# Minibinder design against the head tail connector

Head tail connector sequence: MATEIQIAACKAYMRVDGDEDDELIGQLCDAAAGYLSAAGAERGKDGSARAAQYDLALWALTLHYYDHRDAVGTEAPLPLGVRPIITQLKLTRPTQT

Starting binder sequence: SPLTEESLIRRLERLERELAAMPNAPEELAMHVRAYRAGFIETIREQGGLSREQLEEQSRSIAELEAGVAAAQ

Predicted complex (target, then binder):
Amino acid sequence: MATEIQIAACKAYMRVDGDEDDELIGQLCDAAAGYLSAAGAERGKDGSARAAQYDLALWALTLHYYDHRDAVGTEAPLPLGVRPIITQLKLTRPTQT
Amino acid sequence: SPLTEESLIRRLERLERELAAMPNAPEELAMHVRAYRAGFIETIREQGGLSREQLEEQSRSIAELEAGVAAAQ
Repeated sequence: MATEIQIAACKAYMRVDGDEDDELIGQLCDAAAGYLSAAGAERGKDGSARAAQYDLALWALTLHYYDHRDAVGTEAPLPLGVRPIITQLKLTRPTQT
Repeated sequence: SPLTEESLIRRLERLERELAAMPNAPEELAMHVRAYRAGFIETIREQGGLSREQLEEQSRSIAELEAGVAAAQ
């Protein structure tokens, strides 16, 4: 389940005020993380540029799901910029130790 | 021009300059381009360089960003 800090970060990106949708946003953030995992996108080390890319994609996907939460059979295109980031993360892997 | 890490970085830098010069540039697009470039540079530093296949895939991804910036102008 998304942490309080993750929910706050998503809300800041999404420009959502108030707490009414915190549980929903947490669930959508978990779904976005699942999508990224299934696409082969790994976050990497905290503080890295890769982690910043991952977080941006996560927040943008969460907003996408939030905006389309009522749509049946959503085929809405991903936000511009998100797919290039996912492709970059998928094609490049974090350095292994 | 040849397909190299440097040529791709130059394309990304141009996109950032174009976005910076654009009145009311889409903030999310600007954030995505900046994040893409930072991640790209970090990857090159950590992995030494990209394969031909990776360069081609990255070039296609950058073209998507270029099309998005052009559409925003």

All structures and binding outcomes described here were computed, not measured.

## The binder's second helix

In round 1, with H32F in place, the binder was predicted to far outperform the starting design. His32, on its second helix, had rested against target Leu56, Gly81, Val82 and Ile85. Phenylalanine kept those contacts and also reached Ala60. This patch is largely nonpolar, so a hydrophobic ring probably suited it better than a polar imidazole. The variant became the reference, the best design so far and the basis for further replacements.

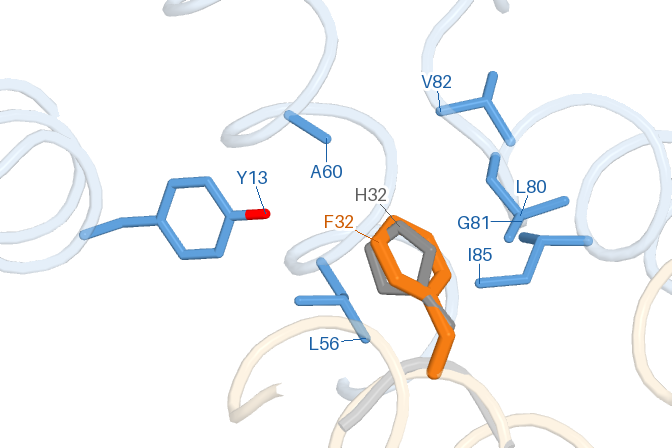
H32F among target Leu56, Ala60, Gly81, Val82 and Ile85, with the old side chain gray, the new one orange and target residues blue. Each close-up shows one of several predicted models, with close polar atoms joined by dashes; some don't hold up in repeat predictions, and the text doesn't count them.

Scoring of T43I in round 2 placed its predicted binding below the reference. Threonine had touched target Leu91, and isoleucine added Gln88 and Thr92. Elsewhere, however, binder Phe40 lost its packing against Gln88 and binder Glu42 lost Ser48. Those losses may have outweighed the new contacts, and the replacement was dropped.

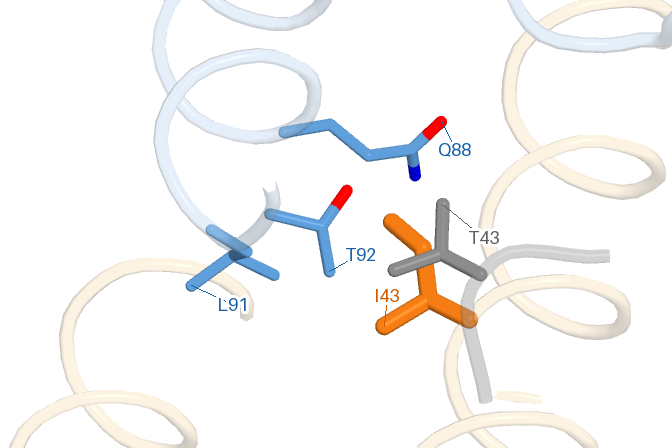
T43I beside target Gln88, Leu91 and Thr92.

Per the model, Q47Y in round 3 probably did not alter affinity. Binder Gln47 had only grazed target Leu91, Thr92 and Arg93, whereas tyrosine settled against Thr92. That contact apparently added little, and glutamine stayed.

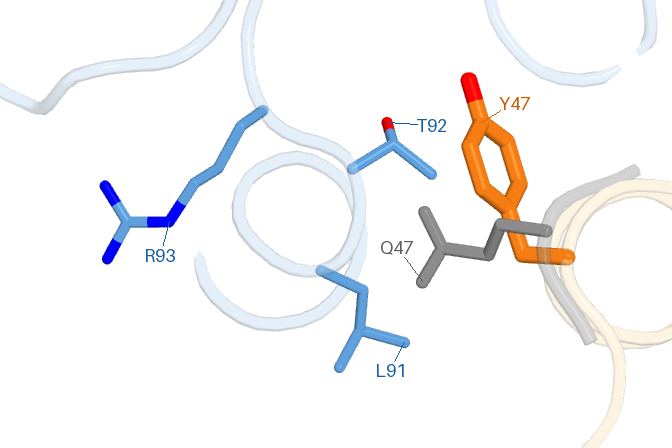
Q47Y near target Leu91, Thr92 and Arg93.

With E27Q+F40I in round 4, the binder was expected to match the reference. At binder position 27, a salt bridge to target Arg15 became a neutral hydrogen bond. Phe40 had packed against target Gln88 and made a backbone hydrogen bond to it, while isoleucine hardly reached it. Binder Gln58 gained a hydrogen bond to Gln88, which may have compensated. Neither replacement was kept.

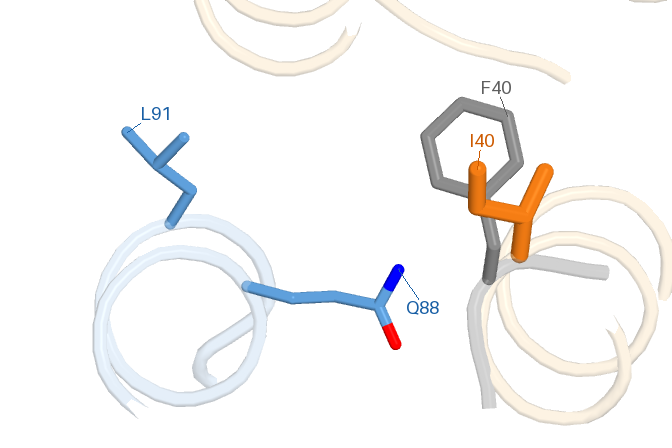
F40I with target Gln88 and Leu91.

## Around target Arg83, Pro84 and Thr87

Scoring of T43H+S61Q in round 5 put the pair above the reference in predicted binding. Binder position 43 moved from target Leu91 to Thr92. On the third helix, the longer glutamine at 61 lay against target Thr87, where serine had touched Pro84. Binder Phe32 gained Leu80 and Gln58 hydrogen-bonded to Gln88, although Tyr36 and Phe40 lost their backbone bonds to Gln88. Polar side chains plausibly suited the two target threonines, but neither replacement could be credited alone. Both entered the reference.

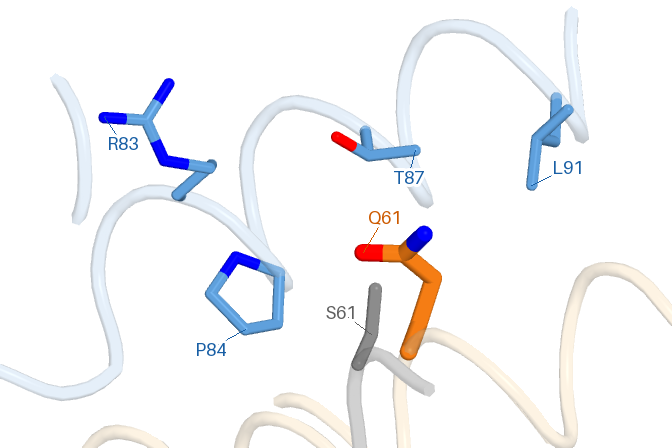
S61Q beside target Arg83, Pro84, Thr87 and Leu91.

In round 6, the model indicated that E64Y probably lowered affinity sharply. Glu64, on the binder's third helix, had formed a salt bridge with target Arg83 and packed against Pro84. Tyrosine kept Pro84 and reached Leu80, but could not supply the negative charge. New hydrogen bonds elsewhere apparently did not make up for the lost charge pair, and glutamate was retained.

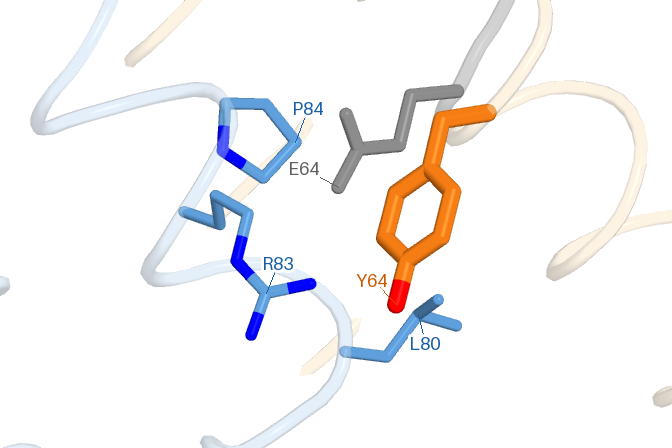
E64Y with target Leu80, Arg83 and Pro84.

With E64R in round 7, the binder was predicted to fall far short of the reference. Arginine made no stable contact with the target, the binder shifted position, and its Leu29 came away from target Leu80. A positive charge would be expected to repel Arg83. Together with the tyrosine result, this suggested that position 64 needed its acid, so the replacement was discarded.

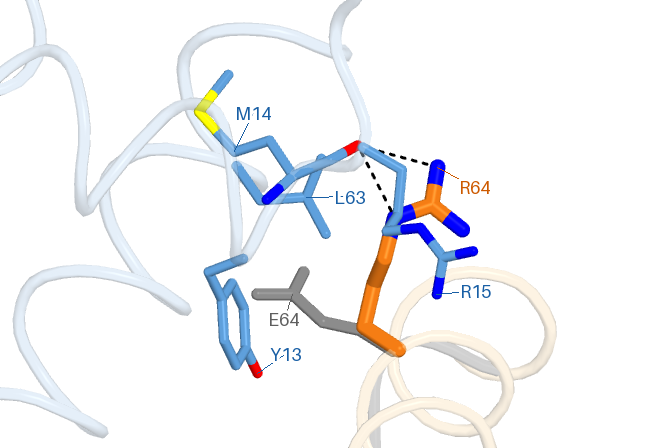
E64R, with the old binder laid onto the new pose and target Tyr13, Met14, Arg15 and Leu63 drawn.

Round 8 scored L65F+A71L level with the reference for predicted binding. Binder Leu65 had touched target Pro84, and the larger phenylalanine also covered Gly81 and Ile85. Farther along the third helix, position 71 had no lasting target contact as either residue. The added nonpolar bulk brought no evident net benefit, and the pair was not kept.

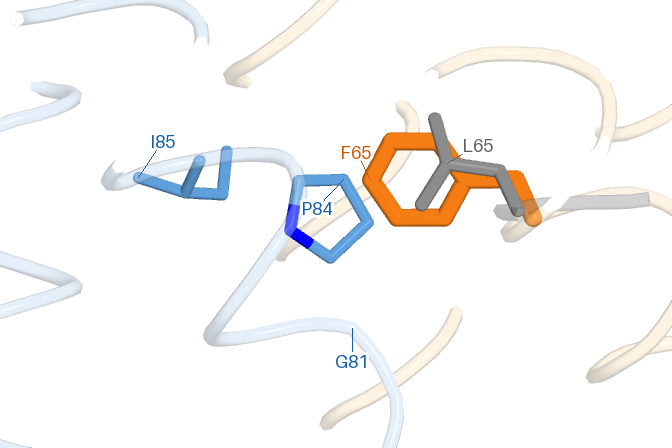
L65F against target Gly81, Pro84 and Ile85.

## The nonpolar patch and target Ser48 to Arg50

According to the model, L29I+F32Y in round 9 probably cost a great deal of affinity. Binder Leu29 had packed against target Leu80, which the beta-branched isoleucine only brushed. Tyrosine at 32 kept the phenylalanine's contacts and added a hydrogen bond to target Tyr13. Burying a hydroxyl in nonpolar surroundings can cost more than such a bond returns, but the poorer packing at 29 could also have been responsible. Both were dropped.

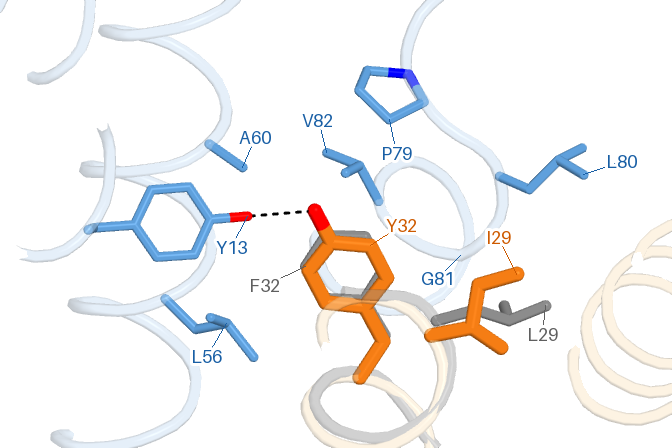
F32Y and L29I with target Tyr13, Leu56, Ala60, Leu80 and Val82.

With Y36A+L65K in round 10, the binder was predicted to underperform the reference by a wide margin. No reliable bound arrangement emerged, so new contacts could not be read. Binder Tyr36 had covered target Pro84, Ile85 and Gln88, and Leu65 had also rested on Pro84. Removing the ring and putting a charge beside the proline may each have undermined this packing. The reference stood.

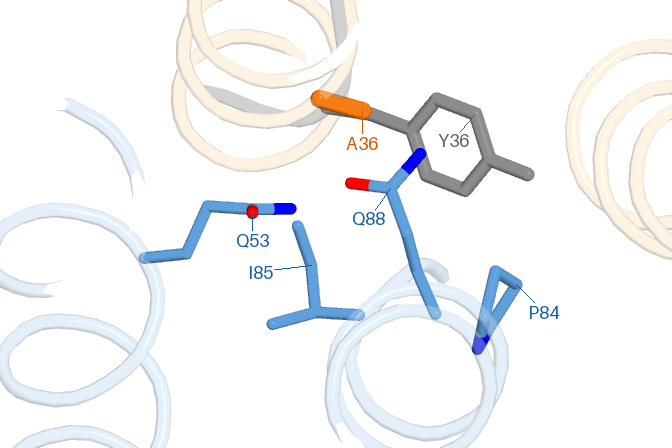
Y36A, laid onto the earlier design's pose, with target Gln53, Pro84, Ile85 and Gln88.

Scoring in round 11 left L29M+E42Q far below the reference in predicted binding. Methionine still touched target Leu80, as leucine had, though binder Phe32 lost that contact. Glu42, on the binder's second helix, had packed against target Ser48 and Ala49 and hydrogen-bonded to the backbone of Ala49 and Arg50. Glutamine kept only the Ala49 packing. A carboxylate accepts bonds from backbone NH groups especially well, so its loss was a plausible cause, though not an isolated one. Neither replacement was adopted.

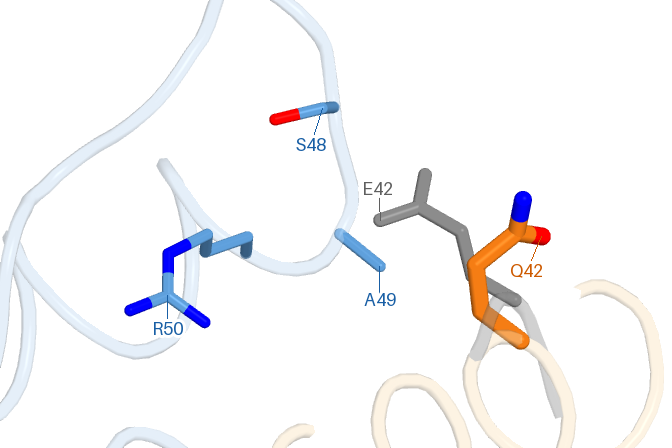
E42Q beside target Ser48, Ala49 and Arg50.

## The binder's loop and third helix

Per the model, L50F in round 12 probably boosted affinity. Leu50, in the loop between the binder's second and third helices, had made no steady contact, whereas phenylalanine reached target Thr92. Binder Ala35 and Tyr36 gained backbone hydrogen bonds to target Gln53 and Gln88, and binder Gln54 bonded to the backbone of Leu91, while Gln58 lost its bond to Gln88. The ring may have extended the interface and helped seat both helices. It was carried into the reference.

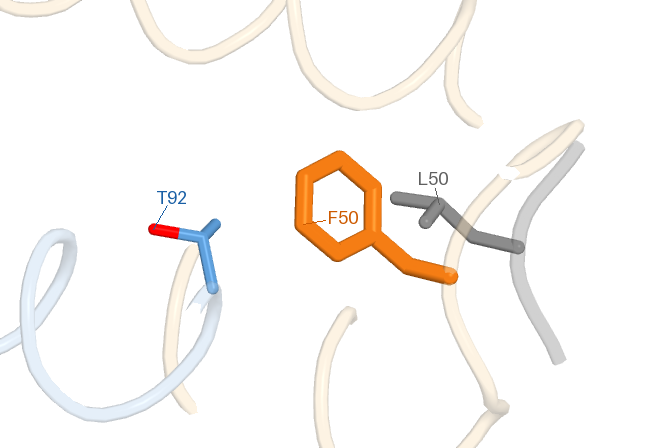
L50F next to target Thr92.

With Q61Y in round 13, the binder was expected to do far worse than the reference. Glutamine now touched both target Pro84 and Thr87, and tyrosine kept these and added Arg83. The contacts did not explain the drop. Glutamine stayed.

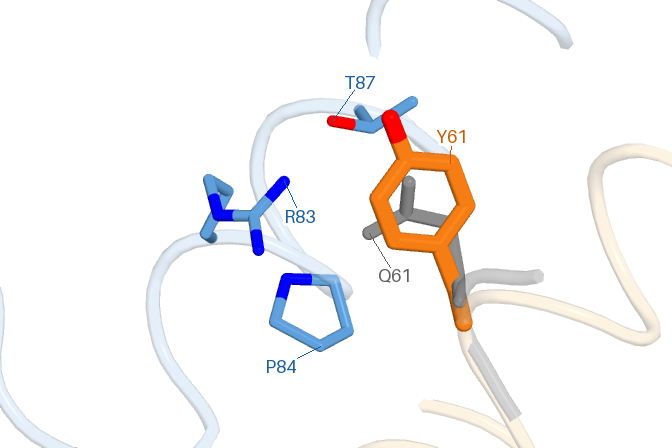
Q61Y with target Arg83, Pro84 and Thr87.

Scoring of E57R in round 14 placed its predicted binding below the reference. Glu57, on the binder's third helix, had lain across target Thr87 and Leu91, and arginine kept only Leu91. The lost packing may have mattered, as may adding positive charge near a target helix that carries Arg83. The replacement was set aside.

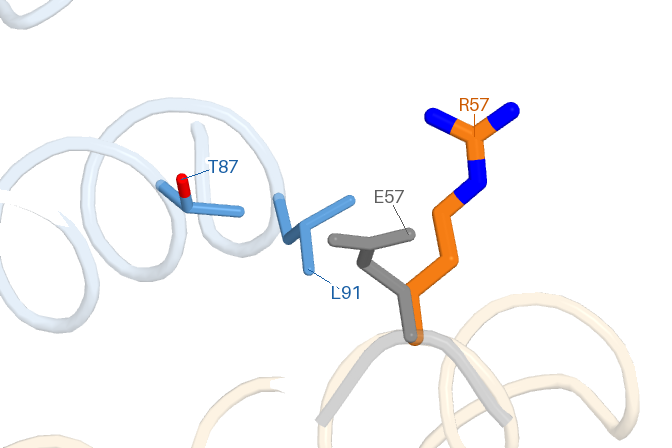
E57R beside target Thr87 and Leu91.

## Side-chain size and charge across the binding face

In round 15, the model suggested that F32Y+E42D greatly reduced affinity. Tyrosine again kept the ring's packing and bonded to target Tyr13, while binder Glu28 lost contact with that residue. Aspartate preserved the charge at 42 but touched only target Ala49, apparently being too short to make the backbone hydrogen bonds. Tyr32 was never tested alone, so its share of the loss remained uncertain. Both were dropped.

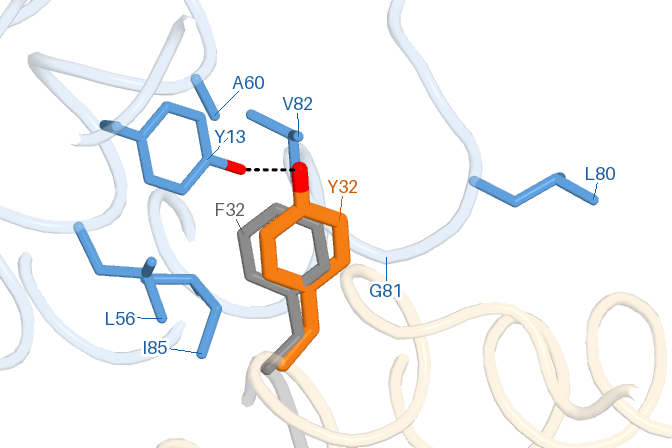
F32Y among target Tyr13, Leu56, Ala60, Leu80 and Val82.

With F32R in round 16, the binder was predicted to trail the reference badly. Phenylalanine had nestled among target Leu56, Ala60, Leu80, Gly81 and Val82, but with arginine the binder could not be placed with confidence. Burying a charge in this nonpolar patch was probably too costly, and Phe32 was retained.

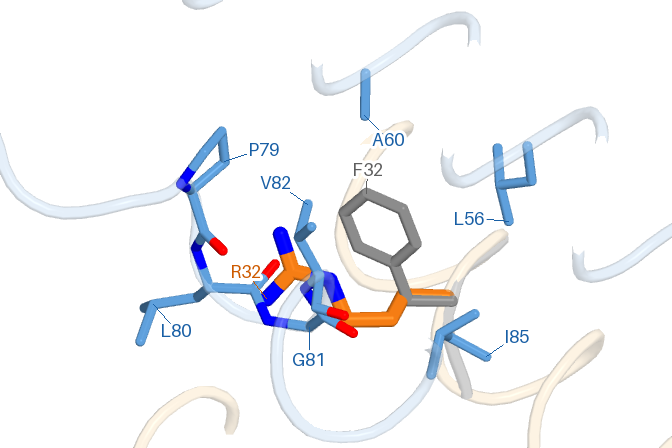
F32R, laid onto the earlier design's pose, with target Leu56, Ala60, Leu80, Gly81 and Val82.

Round 17 scored E42K+E57T below the reference for predicted binding. Lysine, like the other substitutes at binder position 42, kept target Ala49 but lost Ser48 and the backbone hydrogen bonds. Threonine at 57 held target Leu91 but lost Thr87, as arginine had. Either loss could have contributed, and both glutamates stayed.

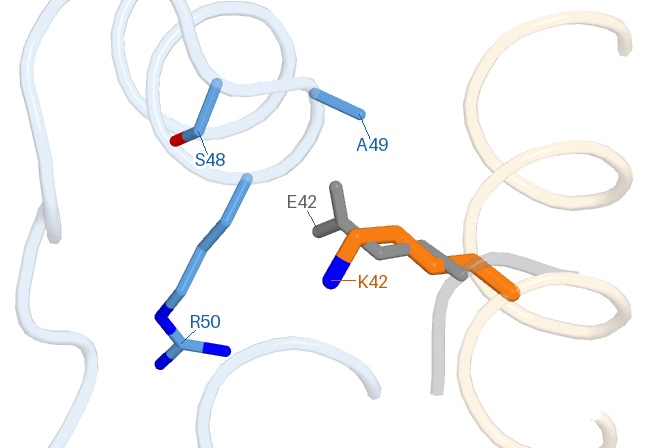
E42K near target Ser48, Ala49 and Arg50.

Per the model, Y36N+H43N in round 18 probably weakened binding severely. Asparagine at binder position 43 still touched target Thr92, as histidine had. At 36, it merely skimmed target Pro84, Ile85 and Gln88, losing the tyrosine's packing and backbone hydrogen bond. The missing ring seemed the likelier cause, though position 36 was never changed alone. The pair was not kept.

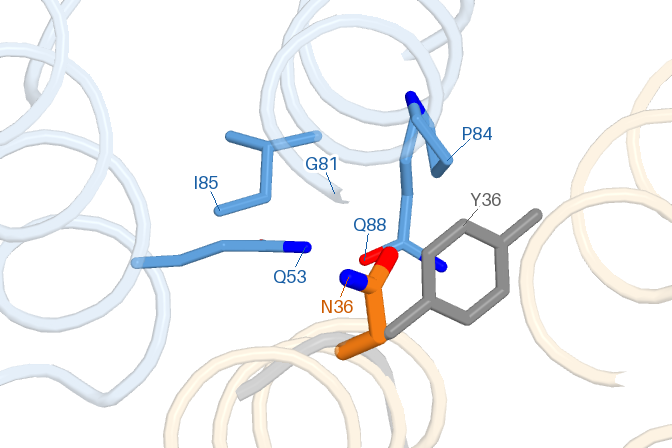
Y36N with target Gln53, Gly81, Pro84, Ile85 and Gln88.

## What the predictions favor

The best design was the reference from round 12, carrying H32F+T43H+L50F+S61Q. It had a confidently modelled interface and was predicted to bind far better than the starting design.

Final binder sequence: SPLTEESLIRRLERLERELAAMPNAPEELAMFVRAYRAGFIEHIREQGGFSREQLEEQSRQIAELEAGVAAAQ

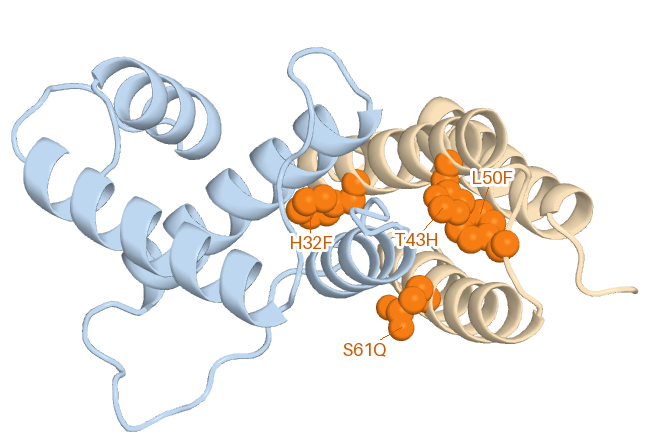
The final complex, with the target pale blue, the binder pale orange and side chains that differ from the start shown as orange spheres.

The predictions favored an aromatic core: phenylalanine at binder position 32 in the nonpolar patch around target Leu56, Ala60 and Val82, and probably Tyr36 over target Pro84, Ile85 and Gln88. They also favored an acid at 64 facing target Arg83 and, on less direct evidence, a full-length glutamate at 42 to reach the backbone of target Ala49 and Arg50. Toward target Thr87, Leu91 and Thr92, they preferred phenylalanine at 50, glutamate at 57, and His43 with Gln61 as a pair.

The predictions argued against arginine at binder positions 32, 57 or 64, tyrosine at 61 or 64, and isoleucine at 43. Tyrosine at 32, small residues at 36 and substitutes for Leu29 were also disfavored, though only in combinations. Extra bulk at 47, or at 65 and 71 together, made no predicted difference, so additional contact alone was a poor guide to what this target preferred.